# Redesigning a minibinder against an alginate lyase 2 domain-containing protein

Target, an alginate lyase 2 domain-containing protein: MGFKQQILLTLATATCALAVSPVGSGSWTSVDPEFDVQECAGGTVSGSTFKLPESPNGSTSGSGCSNGHLRAERRYKNDYSSGVHQFGGQFKITSMGGNKVDLKQTFNGDDGPWFMMAVKDSGDLYNVEGGDTIASGVATVGQTVTINTVHDADSSSFDVYVNGNKTYSTSSVGGSYYDKFGAYTTDSGSGPITVEWTDISFWTQ

Starting minibinder, 74 residues: GSSLNSPANKRRVKELYEELKRLRRKIYKEAKEGNRAEARRYFQEYERALAELKRLGGNDFDLDDDEIMAQLKR

Backbone model:
Amino acid sequence: MGFKQQILLTLATATCALAVSPVGSGSWTSVDPEFDVQECAGGTVSGSTFKLPESPNGSTSGSGCSNGHLRAERRYKNDYSSGVHQFGGQFKITSMGGNKVDLKQTFNGDDGPWFMMAVKDSGDLYNVEGGDTIASGVATVGQTVTINTVHDADSSSFDVYVNGNKTYSTSSVGGSYYDKFGAYTTDSGSGPITVEWTDISFWTQ
Amino acid sequence: GSSLNSPANKRRVKELYEELKRLRRKIYKEAKEGNRAEARRYFQEYERALAELKRLGGNDFDLDDDEIMAQLKR
């Protein structure tokens, strides 16, 4: 007397994080610009890890440090004044004790940090430049967030996509632009924070 | 606070963001042209506008050019 018991095969679904892809219409050409690392007032950049201390505790003699703010950023050498440009990246905040930290900038050489996306300790993302909300509650500790920015410098349009959805649009001005990301504080912000930035991509049309 | 959320305060906050953008552009222009006294006068206006923005509960604003900030702090 023998019983052959069939083992129920459970279908395991593998979930993979979506790689950052270009958003918006048209065909995109991948580019790989060089960058400088900016570490100020105790901020550190180690590979994909960007850290700020609670308050300034390090040198302010380096590049980008003259305002004395906490900074751990890559400054990309992708300066442009025309055409269509896209940034893509994923970030995850692994710890945050600060109230507000700036994560991504699109900087204008004639108009300063024309776009600056900050995260609040609530997980809200907003543009410092005007105070507008980009997305509410998406960027809490442990959450992976995909950010794409699409800047058509010829038509003066700037769009922000959060996790593939366009959540913010504004008009740009003339001038030369470049991208920065990492972690940075303005006067109203504070550390500490640890943020991982991965899957960084740049495209042009 | 009820007074900070008034329609008049919300209008003033929006006006301050536009004023801060205009002032930053003027600071950059004057500093790059070597007009340090003019750049400092606009920076003083900028500092007053930023203080008012913060008092009214607006978010932050930033003047973030390494060489210009060094020049203005002297």

The site on the target consisted mostly of loops. The binder's first helix lay against a glycine-rich, acidic stretch, Gly109 to Pro113, and reached Glu129 to Gly131. The binder's loop between its second and third helices met target residues Lys100, Met116, Tyr126 and Tyr184 to Ser188, while the third helix touched target Ser66 and Asn67.

All structures and binding effects were evaluated by computation, and none was measured. Each design was made from, and compared with, the best so far, called the reference. Replacements always refer to binder residues.

## Design 1: Arg24→Tyr/Asp60→Ala/Asp64→Thr/Asp66→Leu

This variant's predicted affinity sank far below that of the starting binder. No reliable pose emerged. The replacements removed four charged side chains, including those forming salt bridges to target Glu129 (from Arg24), Lys100 (from Asp60) and Arg71 (from Asp64). Losing so much polar pairing may have been responsible, but no single replacement could be blamed.

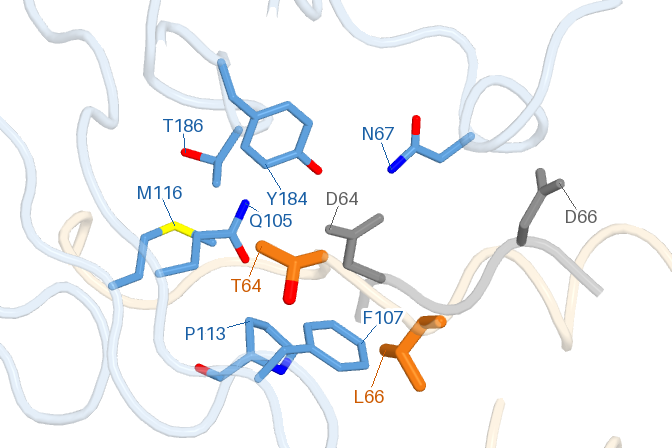
Asp64→Thr/Asp66→Leu laid onto the earlier pose near target Asn67, Pro113 and Tyr184, with old side chains gray, new ones orange and target residues blue. Only one of the repeated predictions is pictured each time, with dashes for its possible hydrogen bonds; the text goes by what most predictions agree on, which may be fewer bonds.

## Design 2: Arg24→Lys

Variant Arg24→Lys behaved as an improved binder in the prediction. On the first helix, arginine had hydrogen-bonded to the backbone of target Asp111. Lysine bonded to the backbone of Pro113 instead and kept the salt bridge to Glu129. Its smaller charged group may have fitted better between these two partners. Elsewhere, binder Asp60 gained a hydrogen bond to target Tyr126, while binder Lys32 lost one to Gly109. This design became the reference.

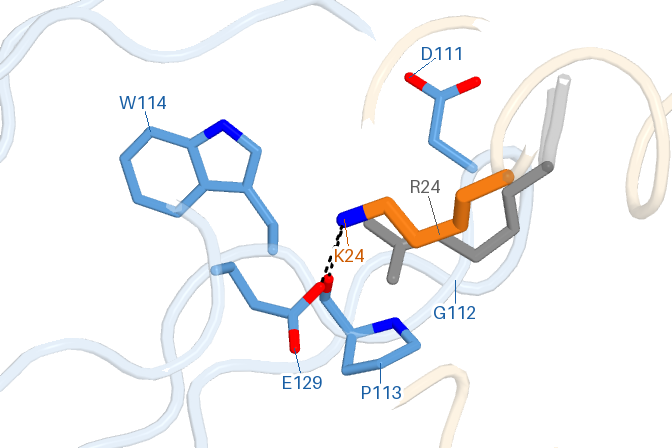
Arg24→Lys beside target Asp111, Pro113 and Glu129.

## Design 3: Arg12→Glu/Leu56→Arg/Asn59→Pro/Phe61→Ser

Together, these replacements lowered predicted affinity. Positions 12 and 56 made no persistent contact before or after, and Pro59 rested against target Tyr126 as asparagine had. Ser61 exchanged aromatic packing against target Glu129 for a hydrogen bond. Binder Asp60 lost its bond to Tyr126 and lay near the like charge of target Asp187, suggesting a less favorable loop arrangement. The reference was retained.

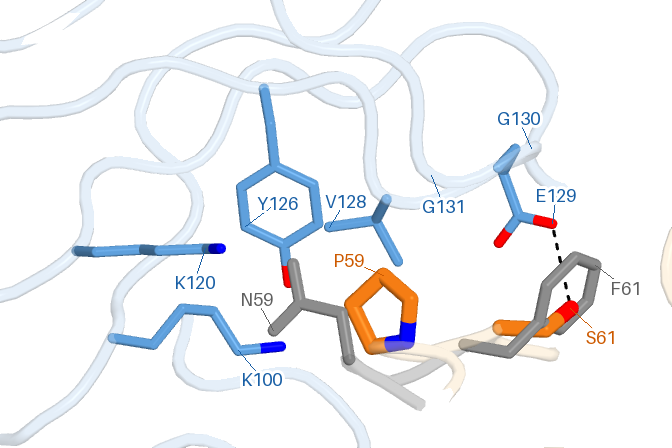
Asn59→Pro/Phe61→Ser near target Lys100, Tyr126 and Glu129.

## Design 4: Asn59→Tyr/Asp62→Tyr/Leu63→Met/Asp66→Gln

The variant's computed affinity rose above the reference. Asn59 had touched only target Tyr126, whereas Tyr59 also lay against Lys100 and Lys120. Tyr62 kept aspartate's contacts with target Met116, Tyr184 and Thr186, including the hydrogen bond to Tyr184. It added packing against Pro113 and Asp187 and a backbone hydrogen bond to Glu129. Met63 made no lasting contact, and Gln66 rested on target Ser66 and Asn67.

The larger aromatic surfaces plausibly outweighed the loss of binder Asp64's salt bridge to target Arg71, although the contributions could not be separated. All four replacements were carried forward.

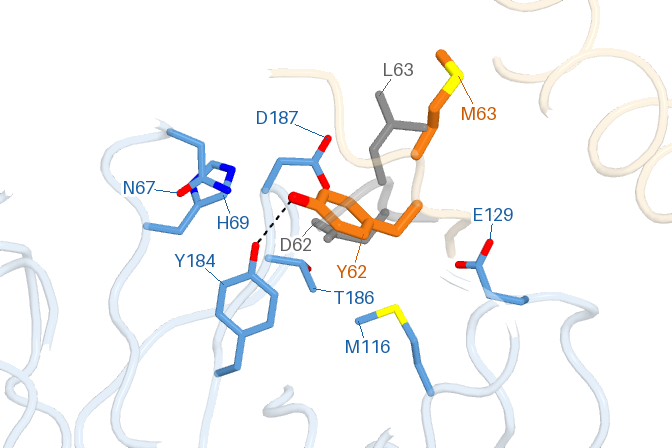
Asp62→Tyr/Leu63→Met near target Met116, Glu129, Tyr184 and Thr186.

## Design 5: Arg40→Lys

Variant Arg40→Lys was modelled as about equivalent to the reference. Neither side chain at this second-helix position engaged the target consistently, and the charge was conserved. The replacement was not kept.

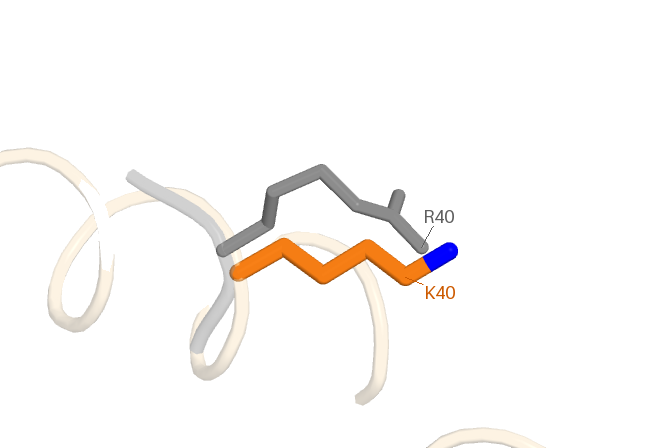
Arg40→Lys, with no target residue close enough to be drawn.

## Design 6: Tyr62→Met

This replacement sharply lowered predicted affinity and left no dependable pose. Tyrosine had packed among target Pro113, Met116, Tyr184, Thr186 and Asp187 while hydrogen-bonding to Tyr184. Methionine offered neither a flat ring nor a hydroxyl, so hydrophobicity alone appeared insufficient.

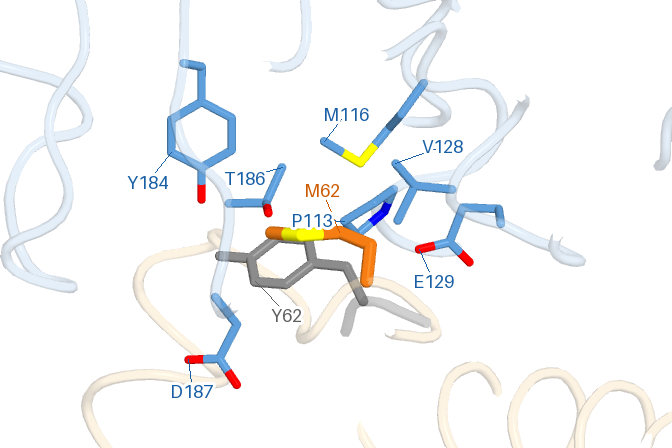
Tyr62→Met near target Pro113, Met116 and Tyr184.

## Design 7: Lys24→Arg

The Lys24→Arg variant's expected affinity fell far below the reference. Arginine preserved both the hydrogen bond to the target's Pro113 backbone and the Glu129 salt bridge, so local contacts did not explain the drop. In the binder's loop, however, Tyr59 lost its packing against target Lys100, Asp60 its packing against Tyr126, and Tyr62 its backbone bond to Glu129. The bulkier guanidinium group may have shifted the way the binder sat. As in design 2, lysine was preferred, and it stayed.

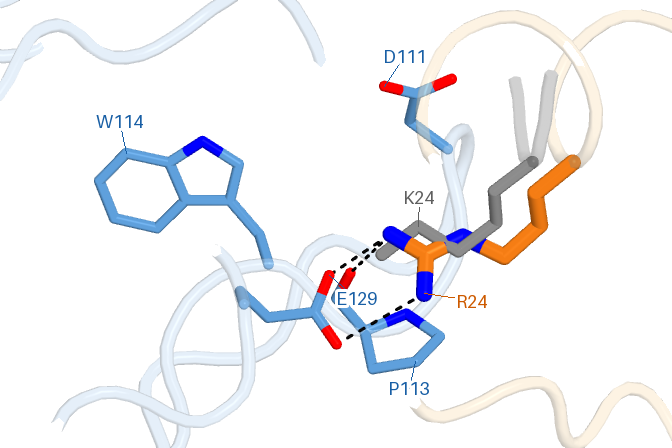
Lys24→Arg beside target Asp111, Pro113 and Glu129.

## Design 8: Tyr62→Lys

Variant Tyr62→Lys was predicted to be a severely compromised binder. It could not be placed with confidence. Although target Glu129 and Asp187 were nearby, a flexible, positive side chain apparently could not substitute for the ring's broad packing.

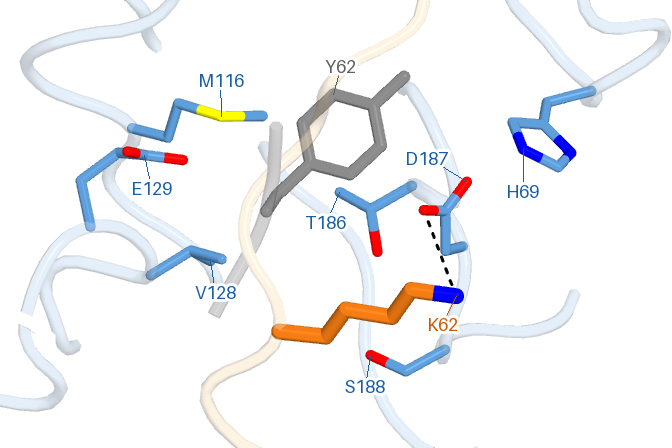
Tyr62→Lys near target Met116, Glu129 and Asp187.

## Design 9: Lys21→Arg/Lys24→Arg/Arg25→Leu/Phe61→Tyr

This combination greatly reduced computed affinity. Its pose was uncertain. Lys21 had only grazed target Glu129, and Phe61 had packed against it, while leucine could not maintain Arg25's salt bridge to target Asp111. Because Lys24→Arg had been very costly alone, the result said little about the other three replacements.

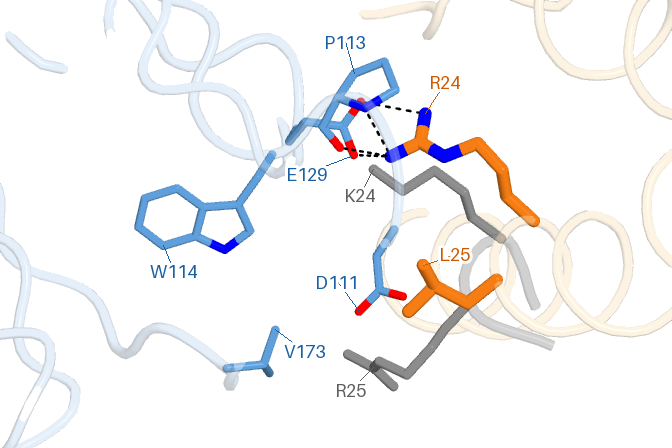
Lys24→Arg/Arg25→Leu near target Asp111, Pro113 and Glu129.

## Design 10: Arg25→Gln/Lys32→Arg/Asp60→Glu/Phe61→Tyr

The variant's predicted affinity dropped well below the reference, and no convincing complex formed. Gln25 removed the charge paired with target Asp111, whereas Lys32 had been only marginally in contact. Asp60 had joined target Lys100, Tyr126 and Ser188 in a polar network that the longer glutamate might have disturbed. Tyr61 added a hydroxyl to the ring beside target Glu129. Any of these could have contributed.

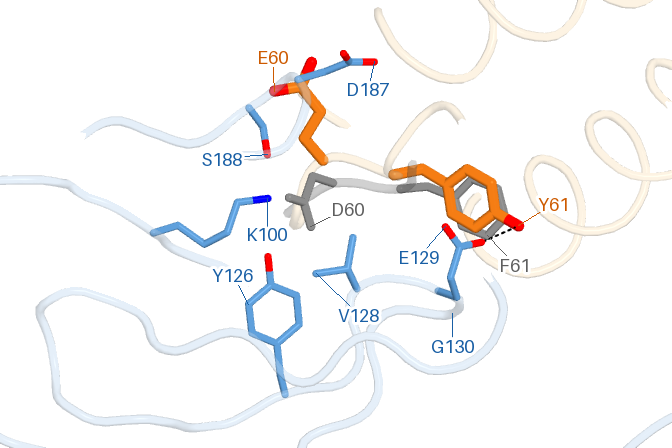
Asp60→Glu/Phe61→Tyr near target Lys100, Tyr126, Glu129 and Ser188.

## Design 11: Asp64→His

Variant Asp64→His behaved as a much weaker binder in the model. No trustworthy pose was found. Asp64 had only brushed target Asn67 and Pro113 in the reference, so its contacts did not account for so large an effect. A small acidic residue may have helped shape the binder's loop just before the third helix.

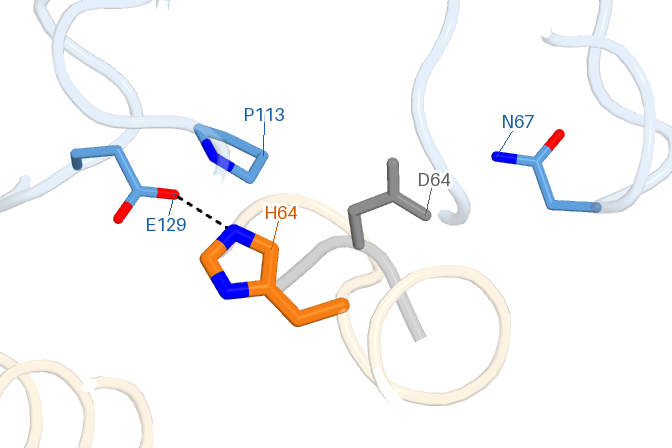
Asp64→His near target Asn67, Pro113 and Glu129.

## Design 12: Tyr62→Arg

Arginine at position 62 lowered predicted affinity steeply, again without a reliable pose. Despite its planar, hydrogen-bonding tip, it fared like methionine and lysine. The hollow around target Met116 and Tyr184 seemed poorly suited to long, flexible side chains, whether charged or neutral.

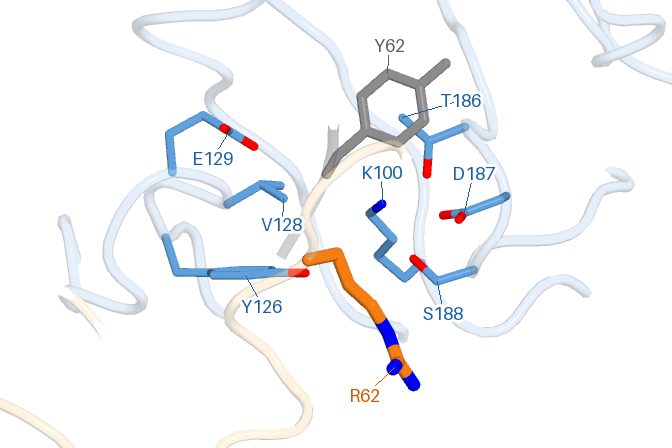
Tyr62→Arg laid onto the earlier pose near target Glu129, Thr186 and Asp187.

## Design 13: Phe61→Ser

The Phe61→Ser variant's modelled affinity sank far below the reference. Its placement was unresolved. Phenylalanine had packed against target Glu129 alone, but its ring may also have braced the binder's loop. The same replacement had been part of design 3, and here it was damaging by itself.

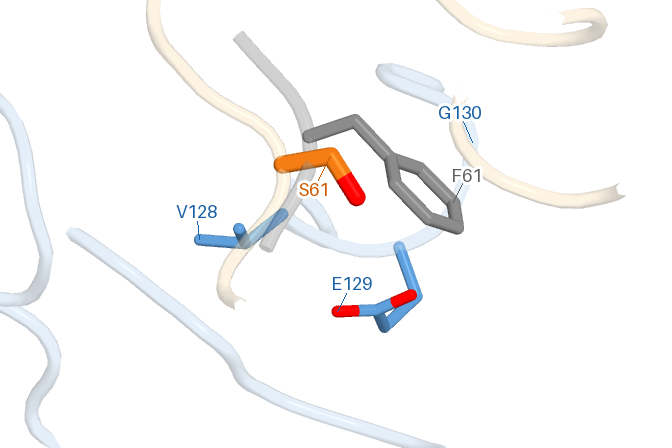
Phe61→Ser beside target Val128, Glu129 and Gly130.

## Design 14: Tyr17→Lys

Variant Tyr17→Lys emerged as a badly compromised binder in the prediction. It lacked a credible pose. On the first helix, tyrosine had lain over target Gly130 and Gly131. Glycines leave the backbone exposed, providing a surface that a flat ring probably covered better than lysine could.

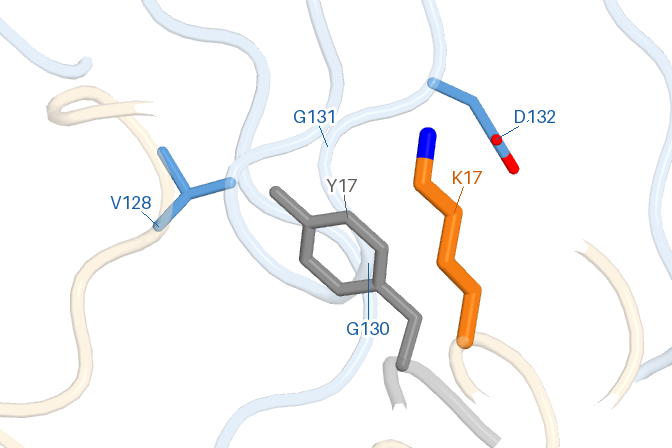
Tyr17→Lys beside target Gly130, Gly131 and Asp132.

## Design 15: Tyr28→Asn/Lys32→His/Asp60→Ser/Gln66→Arg

These replacements cut expected affinity drastically, and the pose was indeterminate. Asn28 removed a ring that had covered target Asp111 and Gly112, and Ser60 removed the charge paired with target Lys100. These were plausible but unseparated causes, since His32 also altered a faint contact with target Gly109 and Asp110, and Arg66 brought a charge to the position beside Ser66 and Asn67.

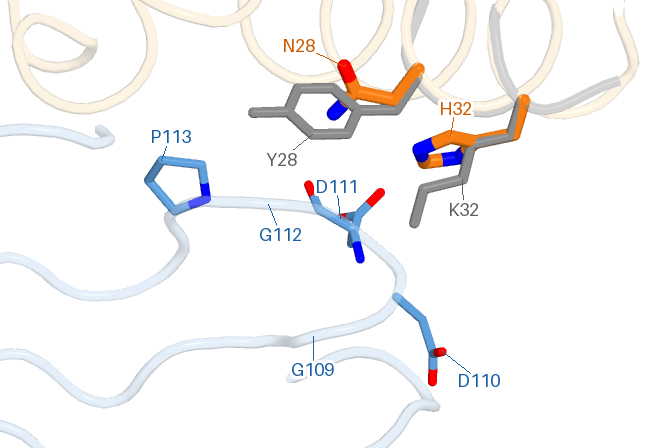
Tyr28→Asn/Lys32→His laid onto the earlier pose along target Gly109 to Pro113.

## Design 16: Gln71→Met

The Gln71→Met variant's predicted affinity climbed above the reference. Neither residue at this third-helix position made sustained contact with the target, but binder Lys24 and Tyr28 both gained packing against target Pro113. The effect was presumably indirect, perhaps through packing within the binder. This design became the reference.

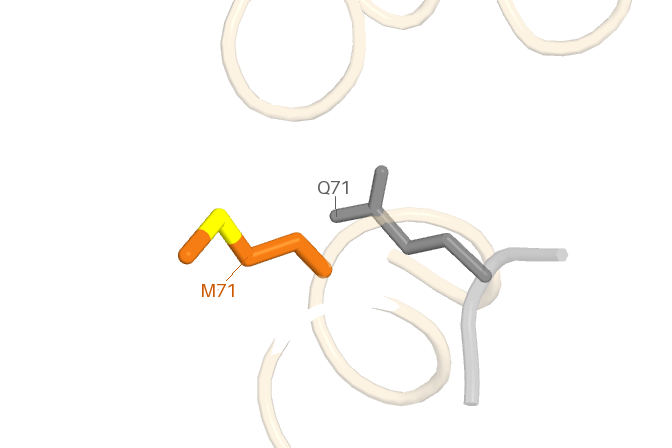
Gln71→Met, with the old binder laid onto the new pose and no target residue close enough to be drawn.

## Design 17: Lys32→Ser

Variant Lys32→Ser was computed to bind about as well as the reference. Lysine had now been making a hydrogen bond to the target's Gly109 backbone and a salt bridge to Asp110, and serine made neither. These contacts had come and gone between designs and probably contributed little. Lysine was retained.

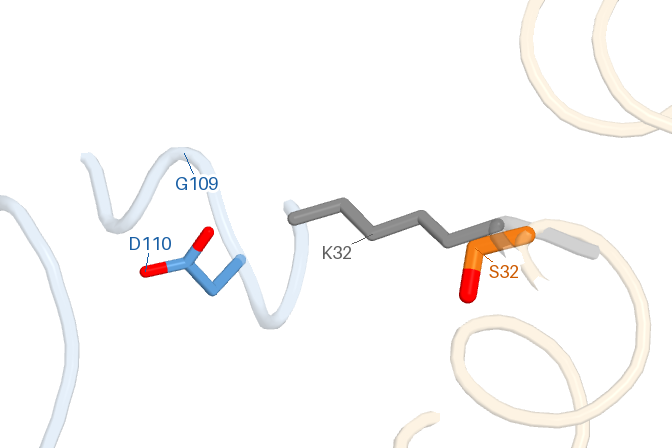
Lys32→Ser beside target Gly109 and Asp110.

## The resulting binder

Design 16 was the best overall, with a confidently modelled interface and a predicted affinity far above that of the starting binder. It carried Arg24→Lys/Asn59→Tyr/Asp62→Tyr/Leu63→Met/Asp66→Gln/Gln71→Met.

Final sequence: GSSLNSPANKRRVKELYEELKRLKRKIYKEAKEGNRAEARRYFQEYERALAELKRLGGYDFYMDDQEIMAMLKR

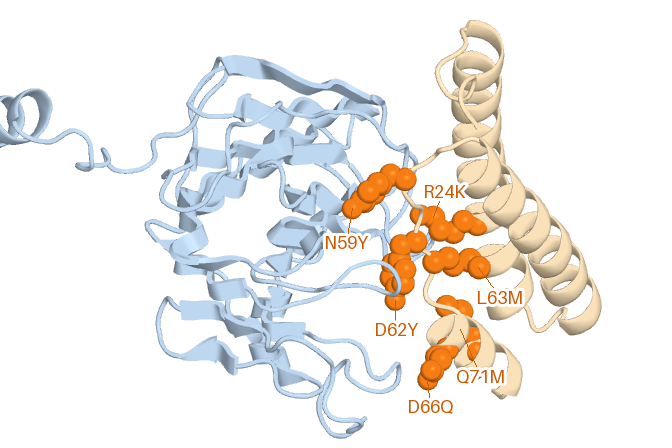
The whole final complex, with the target pale blue, the binder pale orange and side chains that differ from the start as orange spheres.

## What the predictions favored at this site

On the binder's first helix, the predictions favored an aromatic ring at position 17 over the target's glycines, and lysine rather than arginine at 24, linking target Pro113 and Glu129. Arg25 and Tyr28 suited the surface around target Asp111, although neither was changed alone. The charge at position 32 appeared dispensable.

In the binder's loop, they favored tyrosine at 62 against target Met116 and Tyr184, phenylalanine at 61 and aspartate at 64. Tyr59 and Asp60 complemented target Lys100 and Tyr126, but were tested only in combinations. Away from the interface, methionine was preferred to glutamine at 71.

The changes to avoid, by these predictions, were trading the rings at 17, 61 or 62 for small or flexible side chains, and putting arginine at 24 or histidine at 64. Although the site was rich in acidic residues, positive charge was no substitute for aromatic packing.